# Side-chain swaps in a minibinder against an HPr domain-containing protein

The target was an HPr domain-containing protein.

Target sequence: MIEKPVKINLSTGLEARPVAQLVQVASQYNSEIHVKVGEKKVNAKSIMGMMTLGLDAGEEVTLLVNGEDEEDAIHSIEKYLSNQ

Starting binder sequence: SLSKKELYKLAKKAVKKAKKKQPEMSALEKSDVYDAIGGLLVIAGVSREELKRVMKELMPDISERLLERFYKVVKKFAHEHEEIFIRRLKKFLN

Folding the sequences together gives this model.
Amino acid sequence: MIEKPVKINLSTGLEARPVAQLVQVASQYNSEIHVKVGEKKVNAKSIMGMMTLGLDAGEEVTLLVNGEDEEDAIHSIEKYLSNQ
Amino acid sequence: SLSKKELYKLAKKAVKKAKKKQPEMSALEKSDVYDAIGGLLVIAGVSREELKRVMKELMPDISERLLERFYKVVKKFAHEHEEIFIRRLKKFLN
């Protein structure tokens, strides 16, 4: 299991388009993937879940990734959120 | 790929199973399954009001505001997720 803080470096934060794209990226992996902000922990593979977070640019989230492909999954998601 | 009629049928079957199996589903499984149900319904062309009605049956406490936002996001981007949603529901129904 990997737990890693990531700062959102998307210029608009997590609006509708970034949420849809992030969910698509996360859904490519078998690992369980959660995004945690404070006490909220949501499934990164769920559009509805991710929309509940309401994240702005510059906010920090914690990625929780657990599974066979957890290393590949976290690298892809971190890269997307960091605008790389 | 599946026709709109086939997508609708798949989503409706998943609704029925989810309502019966809800106490046994994990939070993660509910999240994946409900997202895919809503997604395929929108791709199949159901109205905003029908989507809201179905999703409230699965999640009675969900806000109108979240459902409206979900509809807009899925309407715009669902085509990129169609295969993922199909796979999730087929797995859930097996």
């Amino acid at each position: 299991m990997i737990e890693k803080p990531v700062k959102i470096n998307l210029s608009t934060g997590l609006e509708a388009r970034p949420v849809a794209q992030l969910v698509q990226v996360a859904s490519q992996y078998n690992s369980e993937i959660h995004v945690k902000v404070g006490e909220k922990k949501v499934n990164a593979k769920s559009i509805m879940g991710m929309m509940t977070l309401g994240l702005d640019a510059g906010e920090e989230v914690t990625l929780l990734v657990n599974g066979e492909d957890e290393e590949d999954a976290i690298h892809s998601i971190e890269k997307y959120l960091s605008n790389q | 790929s599946l026709s709109k009629k086939e997508l609708y049928k798949l989503a409706k079957k998943a609704v029925k199973k989810a309502k019966k199996k809800q106490p046994e589903m994990s939070a993660l499984e509910k999240s994946d399954v409900y997202d895919a149900i809503g997604g395929l319904l929108v791709i199949a062309g159901v109205s905003r009001e029908e989507l809201k009605r179905v999703m409230k049956e699965l999640m009675p406490d969900i806000s109108e505001r979240l459902l409206e936002r979900f509809y807009k996001v899925v309407k715009k981007f669902a085509h990129e997720h169609e295969e993922i949603f199909i796979r999730r529901l087929k797995k859930f129904l097996n």

All structures and effects on binding were computed rather than measured, with each outcome reflecting how a structure prediction model judged the interface.

## Phe77Asp

Swapping Phe77 for aspartate in the binder's fourth helix left predicted affinity about the same. The phenyl ring had rested against target Ala16, Arg17 and Ala20, whereas the short carboxylate only grazed Arg17 and Ala20. Binder Glu80 also lost its backbone hydrogen bond to target Gln24. Either the ring contributed little, or attraction to the arginine offset the lost packing. The starting design remained the parent sequence.

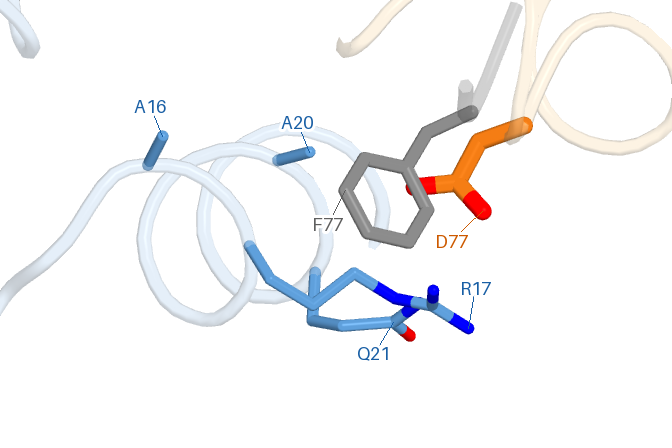
Phe77Asp beside target Ala16, Arg17, Ala20 and Gln21, with the old side chain in gray, the new one in orange and target residues in blue. The close-ups each come from a single predicted structure, whose polar contacts are dashed; the description keeps to bonds found in a majority of the models.

## Ile84Met

Ile84Met, further along helix 4, had a large negative predicted effect. Isoleucine had packed against target Gln24 and Ser27, and the mutant could not be placed reliably on the target. A compact, branched side chain may suit this helical surface better than a long, flexible one, though there were no dependable new contacts to check this against. Ile84 stayed.

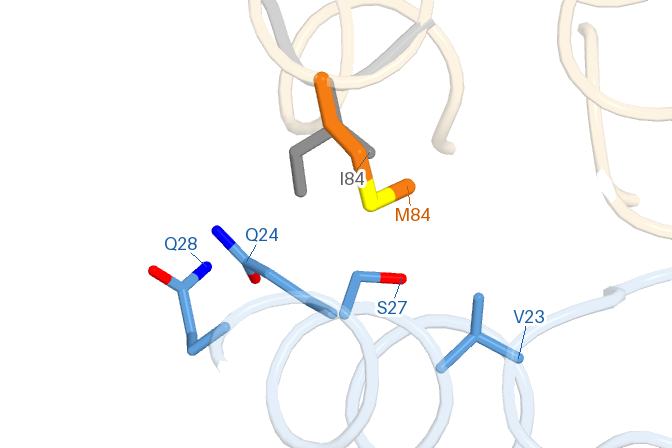
Ile84Met laid onto the parent's pose, near target Val23, Gln24, Ser27 and Gln28.

## Arg69Met

Predicted affinity was lower when methionine replaced Arg69 in helix 4. Arginine had lain against target Met51 and hydrogen-bonded to its backbone, while the mutant's binding position was uncertain. Methionine can mimic arginine's aliphatic stem but cannot donate a side-chain hydrogen bond, which plausibly explains the loss. The swap was dropped.

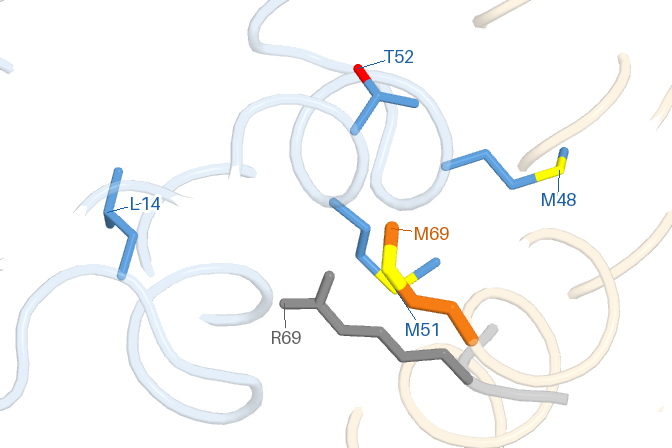
Arg69Met superimposed on the parent's pose, with target Leu14, Met48, Met51 and Thr52.

## Glu80Met

The predicted effect of Glu80Met, also in helix 4, was positive. Glutamate had engaged the target only through a hydrogen bond from its own backbone to Gln24. Methionine instead laid its side chain across target Ala20, Gln21 and Gln24. It probably covered the alanine methyl and glutamine methylenes without the cost of stripping water from a charge. This mutant became the parent sequence.

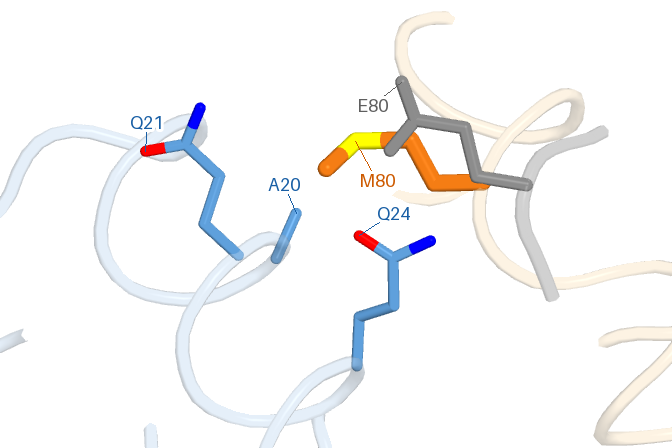
Glu80Met with target Ala20, Gln21 and Gln24.

## Asp35His

In helix 2, Asp35His gave much lower predicted affinity. Aspartate had nestled against target Ser46, Ile47 and Met48, hydrogen-bonding to the serine and to the backbone of Ile47 and Met48. Histidine bonded instead to target Asn43 and the backbone of Lys45, and leaned on that lysine. The whole binder shifted: its Leu28 moved from target Glu32 and Asn43 to Lys41 and Val42, and its Ser31 lost a hydrogen bond to Asn43.

A small carboxylate is well suited to the exposed backbone NH groups at the start of a helix, and the bulkier imidazole apparently could not take over that role. Asp35 was retained.

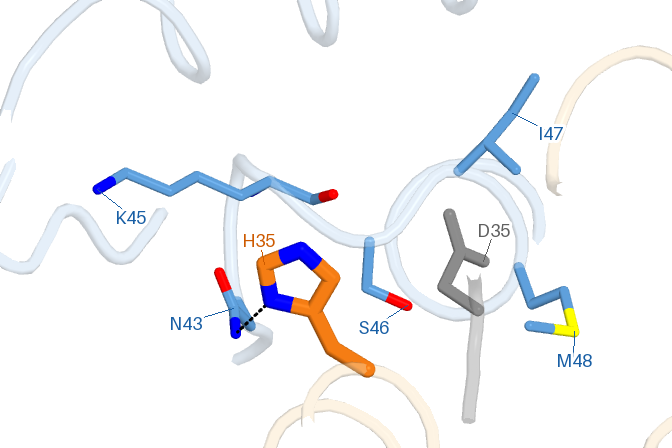
Asp35His with target Asn43, Lys45, Ser46, Ile47 and Met48.

## Phe70Leu

Replacing Phe70 with leucine in helix 4 had a strongly negative predicted effect. The ring had spanned target Ile47, Met48 and Met51, but leucine reached only Ile47 and Met48. Hydrophobicity alone seemed insufficient on this patch, where a broad aromatic face can lie favorably against methionine. The parent sequence was unchanged.

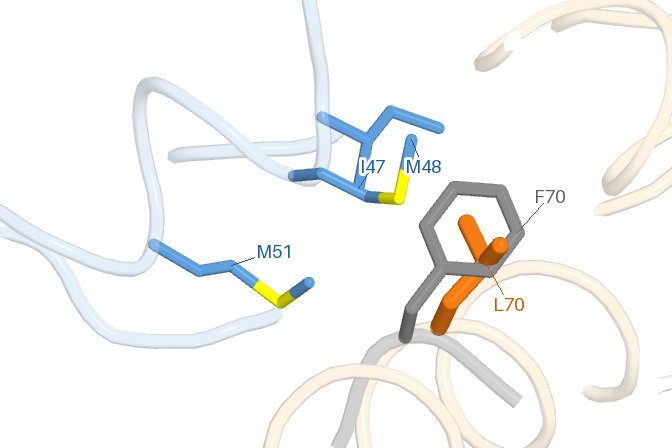
Phe70Leu with target Ile47, Met48 and Met51.

## Glu64Asp

Shortening Glu64 to aspartate, early in helix 4, led to higher predicted affinity. Neither residue made a persistent contact with the target, so the contacts did not explain the gain. The swap joined Met80 in the parent sequence.

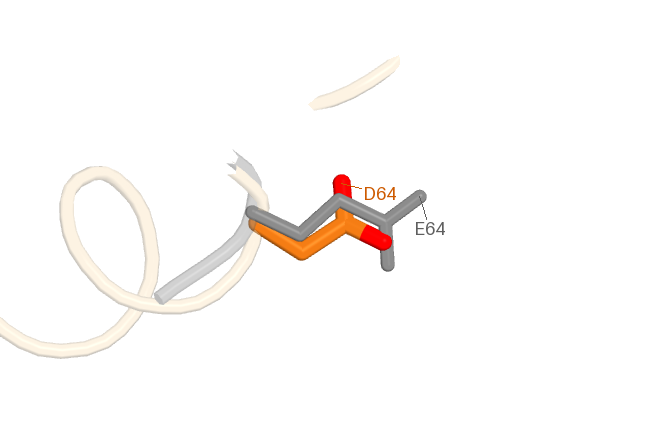
Glu64Asp, with no target residue near enough to be drawn.

## Phe70Glu

Predicted affinity was far lower for the helix 4 mutant Phe70Glu. Where phenylalanine had covered target Ile47, Met48 and Met51, the glutamate version yielded no trustworthy arrangement of the complex. Burying a charge on that nonpolar patch would be expected to be costly. Together with the leucine result, this suggested a need for a large hydrophobic surface, and Phe70 was kept.

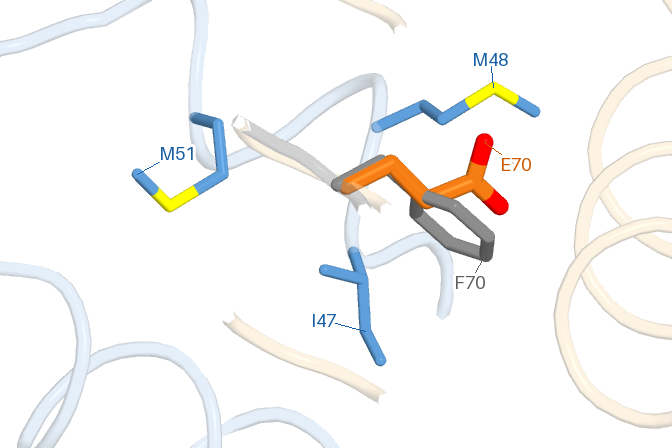
Phe70Glu beside target Ile47, Met48 and Met51.

## Arg88Glu

The charge reversal Arg88Glu, late in helix 4, had a large negative effect on predicted binding. Arginine had hydrogen-bonded to target Ser27 and the backbone of Lys45 while resting along that lysine. Glutamate held no lasting contact, and binder Ser31 no longer packed against target Asn43. A carboxylate cannot donate to a backbone carbonyl, which probably left this end of the helix untethered. The mutant was set aside.

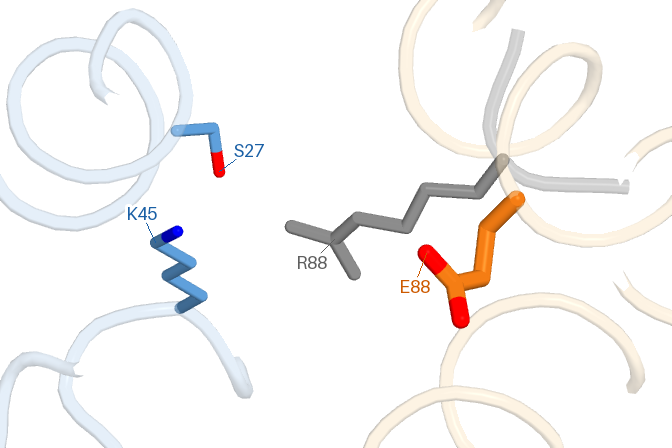
Arg88Glu with target Ser27 and Lys45.

## Arg88Trp

With tryptophan in place of Arg88, predicted affinity was again much lower. The indole still lay against target Lys45 but reproduced none of arginine's hydrogen bonds. In helix 2, binder Leu28 came away from target Glu32 and Asn43, and binder Ser31 lost its hold on Asn43. Bulk appeared to be a poor substitute for well-placed donors, and the swap was not carried forward.

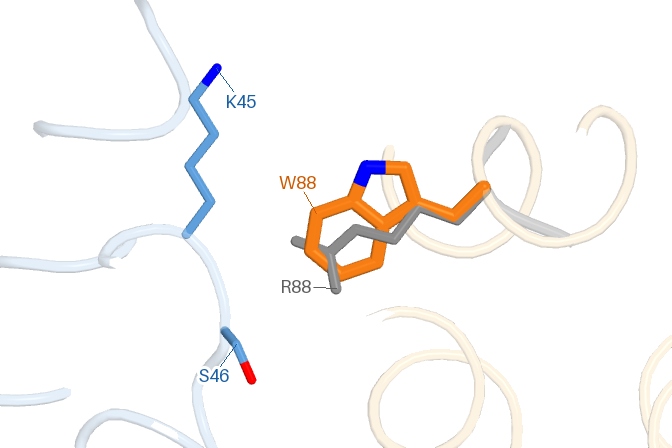
Arg88Trp near target Lys45 and Ser46, with the parent binder laid onto the mutant's pose.

## Ser31Asn

For Ser31Asn in helix 2, the predicted effect was negative. Serine had touched target Asn43 and hydrogen-bonded to it, whereas asparagine kept only the packing. Although an amide can form such bonds, its extra length may have put its polar atoms out of register. Ser31 stayed in the parent sequence.

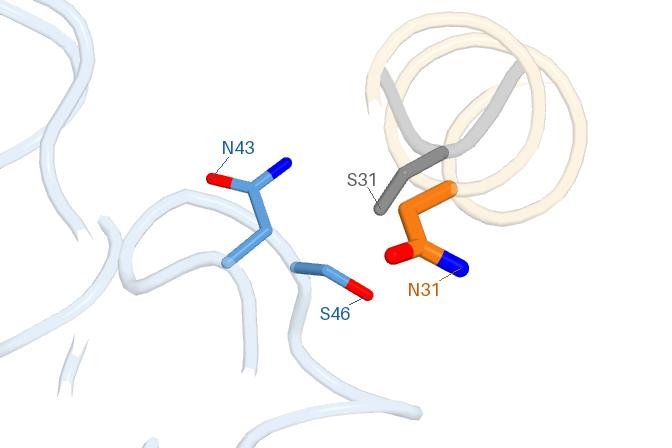
Ser31Asn with target Asn43 and Ser46.

## Arg87Leu

The helix 4 swap Arg87Leu was roughly neutral for predicted affinity. Neither side chain engaged the target consistently, which fitted the tolerance for such different chemistry. Binder Phe77 regained a contact with target Ala16 that had lapsed in the parent sequence, without evident benefit. The swap was not kept.

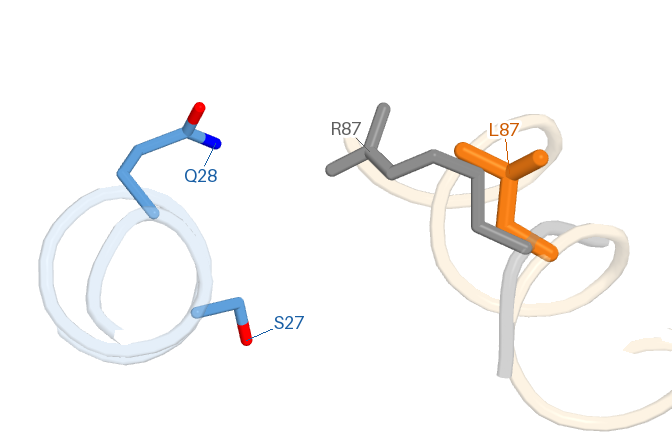
Arg87Leu with target Ser27 and Gln28.

## Arg88Lys

Exchanging Arg88 for lysine lowered predicted affinity, though less severely than glutamate or tryptophan had. Lysine preserved the hydrogen bond to the backbone of target Lys45 but gave up the packing there and the bond to target Ser27. A bond gained between binder Ser31 and target Ser46 did not make up the difference. The series suggested that arginine's long reach and forked guanidinium group bridge Ser27 and Lys45 in a way that positive charge alone cannot. Arg88 remained.

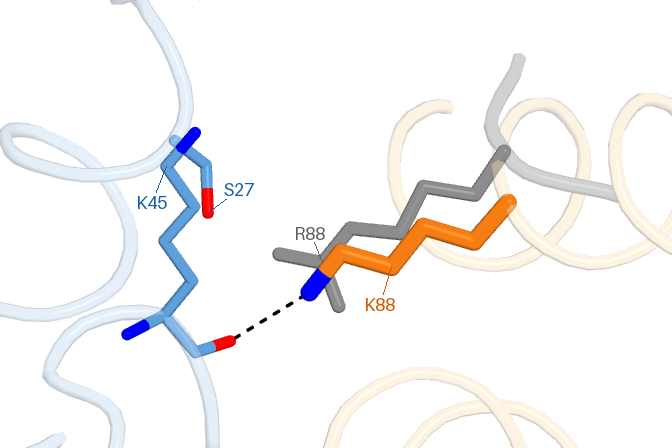
Arg88Lys beside target Ser27 and Lys45.

## Asp32Asn

Predicted affinity came out higher with Asp32Asn in helix 2. Old and new side chains alike hydrogen-bonded to target Asn43. Elsewhere, binder Phe77 picked up target Ala16, and the backbone of binder Met80 bonded to target Gln24. The neutral amide may have kept the Asn43 bond at a smaller desolvation cost, though the local contacts did not reveal a cause. This mutant became the parent sequence.

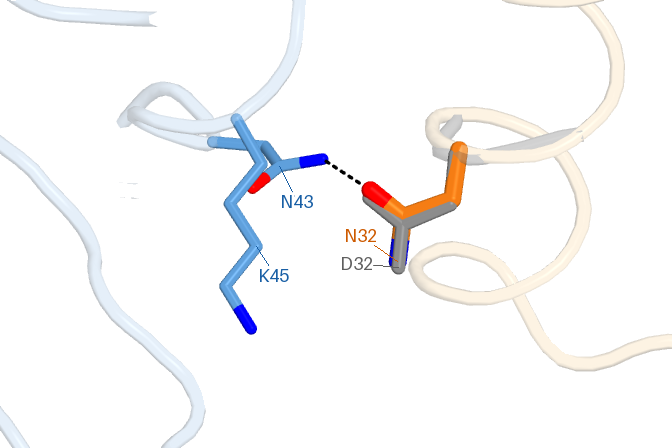
Asp32Asn with target Asn43 and Lys45.

## Met80Leu

Met80Leu in helix 4 made no appreciable difference to predicted affinity. Leucine covered target Ala20, Gln21 and Gln24 as methionine had, although its backbone did not bond to Gln24. Nonpolar coverage therefore seemed to matter more here than exact shape or that bond. The parent sequence kept Met80.

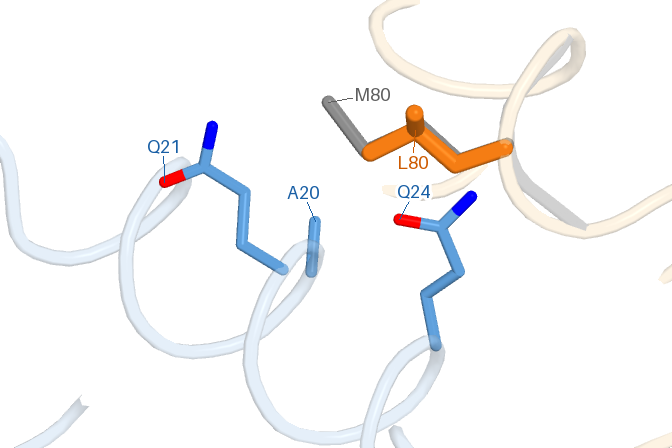
Met80Leu with target Ala20, Gln21 and Gln24.

## Val73Tyr

Enlarging Val73 to tyrosine in helix 4 had a strongly negative predicted effect. Valine had fitted among target Ala16, Ile47 and Met51. Tyrosine kept those neighbors, reached target Ala20 and hydrogen-bonded to its backbone. Binder Ser31, His81 and Phe85 also gained contacts, with target Ser46, Val23 and Ile47 respectively.

However, binder His81 lost its own bond to the Ala20 backbone, and binder Leu66 parted from target Thr52. The large ring may have displaced the histidine bond and disturbed how the helix sat, outweighing the added contacts. Val73 was retained.

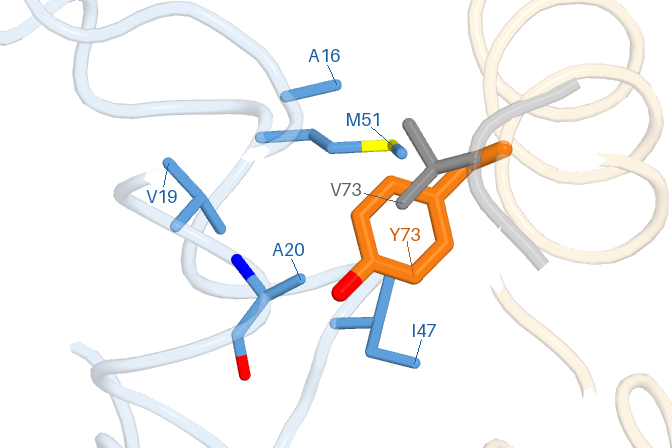
Val73Tyr among target Ala16, Val19, Ala20, Ile47 and Met51.

## Final design

The best design carried Asp32Asn, Glu64Asp and Glu80Met. Its predicted affinity was much higher than that of the starting binder, and its interface was modelled with confidence.

Final sequence: SLSKKELYKLAKKAVKKAKKKQPEMSALEKSNVYDAIGGLLVIAGVSREELKRVMKELMPDISDRLLERFYKVVKKFAHMHEEIFIRRLKKFLN

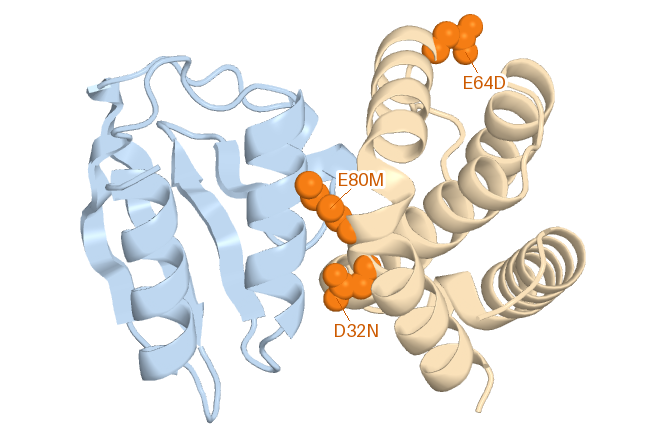
The final complex, with the target in pale blue, the binder in pale orange and the side chains that differ from the start as orange spheres.

## What this target wants from a binder

The predictions favored a hydrophobic center on target Ile47, Met48 and Met51, met by a broad aromatic ring at binder position 70 and a small nonpolar residue at 73. Binder Met59 and Leu66 bordered this patch but were not varied. Along the target helix from Ala20 to Ser27, the preference was for methionine or leucine at binder position 80 and isoleucine over methionine at 84.

Around that center, the predictions favored precisely placed hydrogen bonds, often to the target's backbone. Binder Asp35 capped the helix beginning at target Ile47, binder Arg69 reached target Met51, and binder Arg88 bridged target Ser27 and Lys45. Facing target Asn43, serine did better at binder position 31 and neutral asparagine at 32. Aspartate was preferred at 64 for no visible reason, while 77 and 87 tolerated the swaps tried.

The changes to avoid, by these predictions, were shrinking or charging binder Phe70, putting bulky rings at 35 or 73, lengthening Ser31, and giving up arginine at 69 or 88, where at 88 even lysine fell short.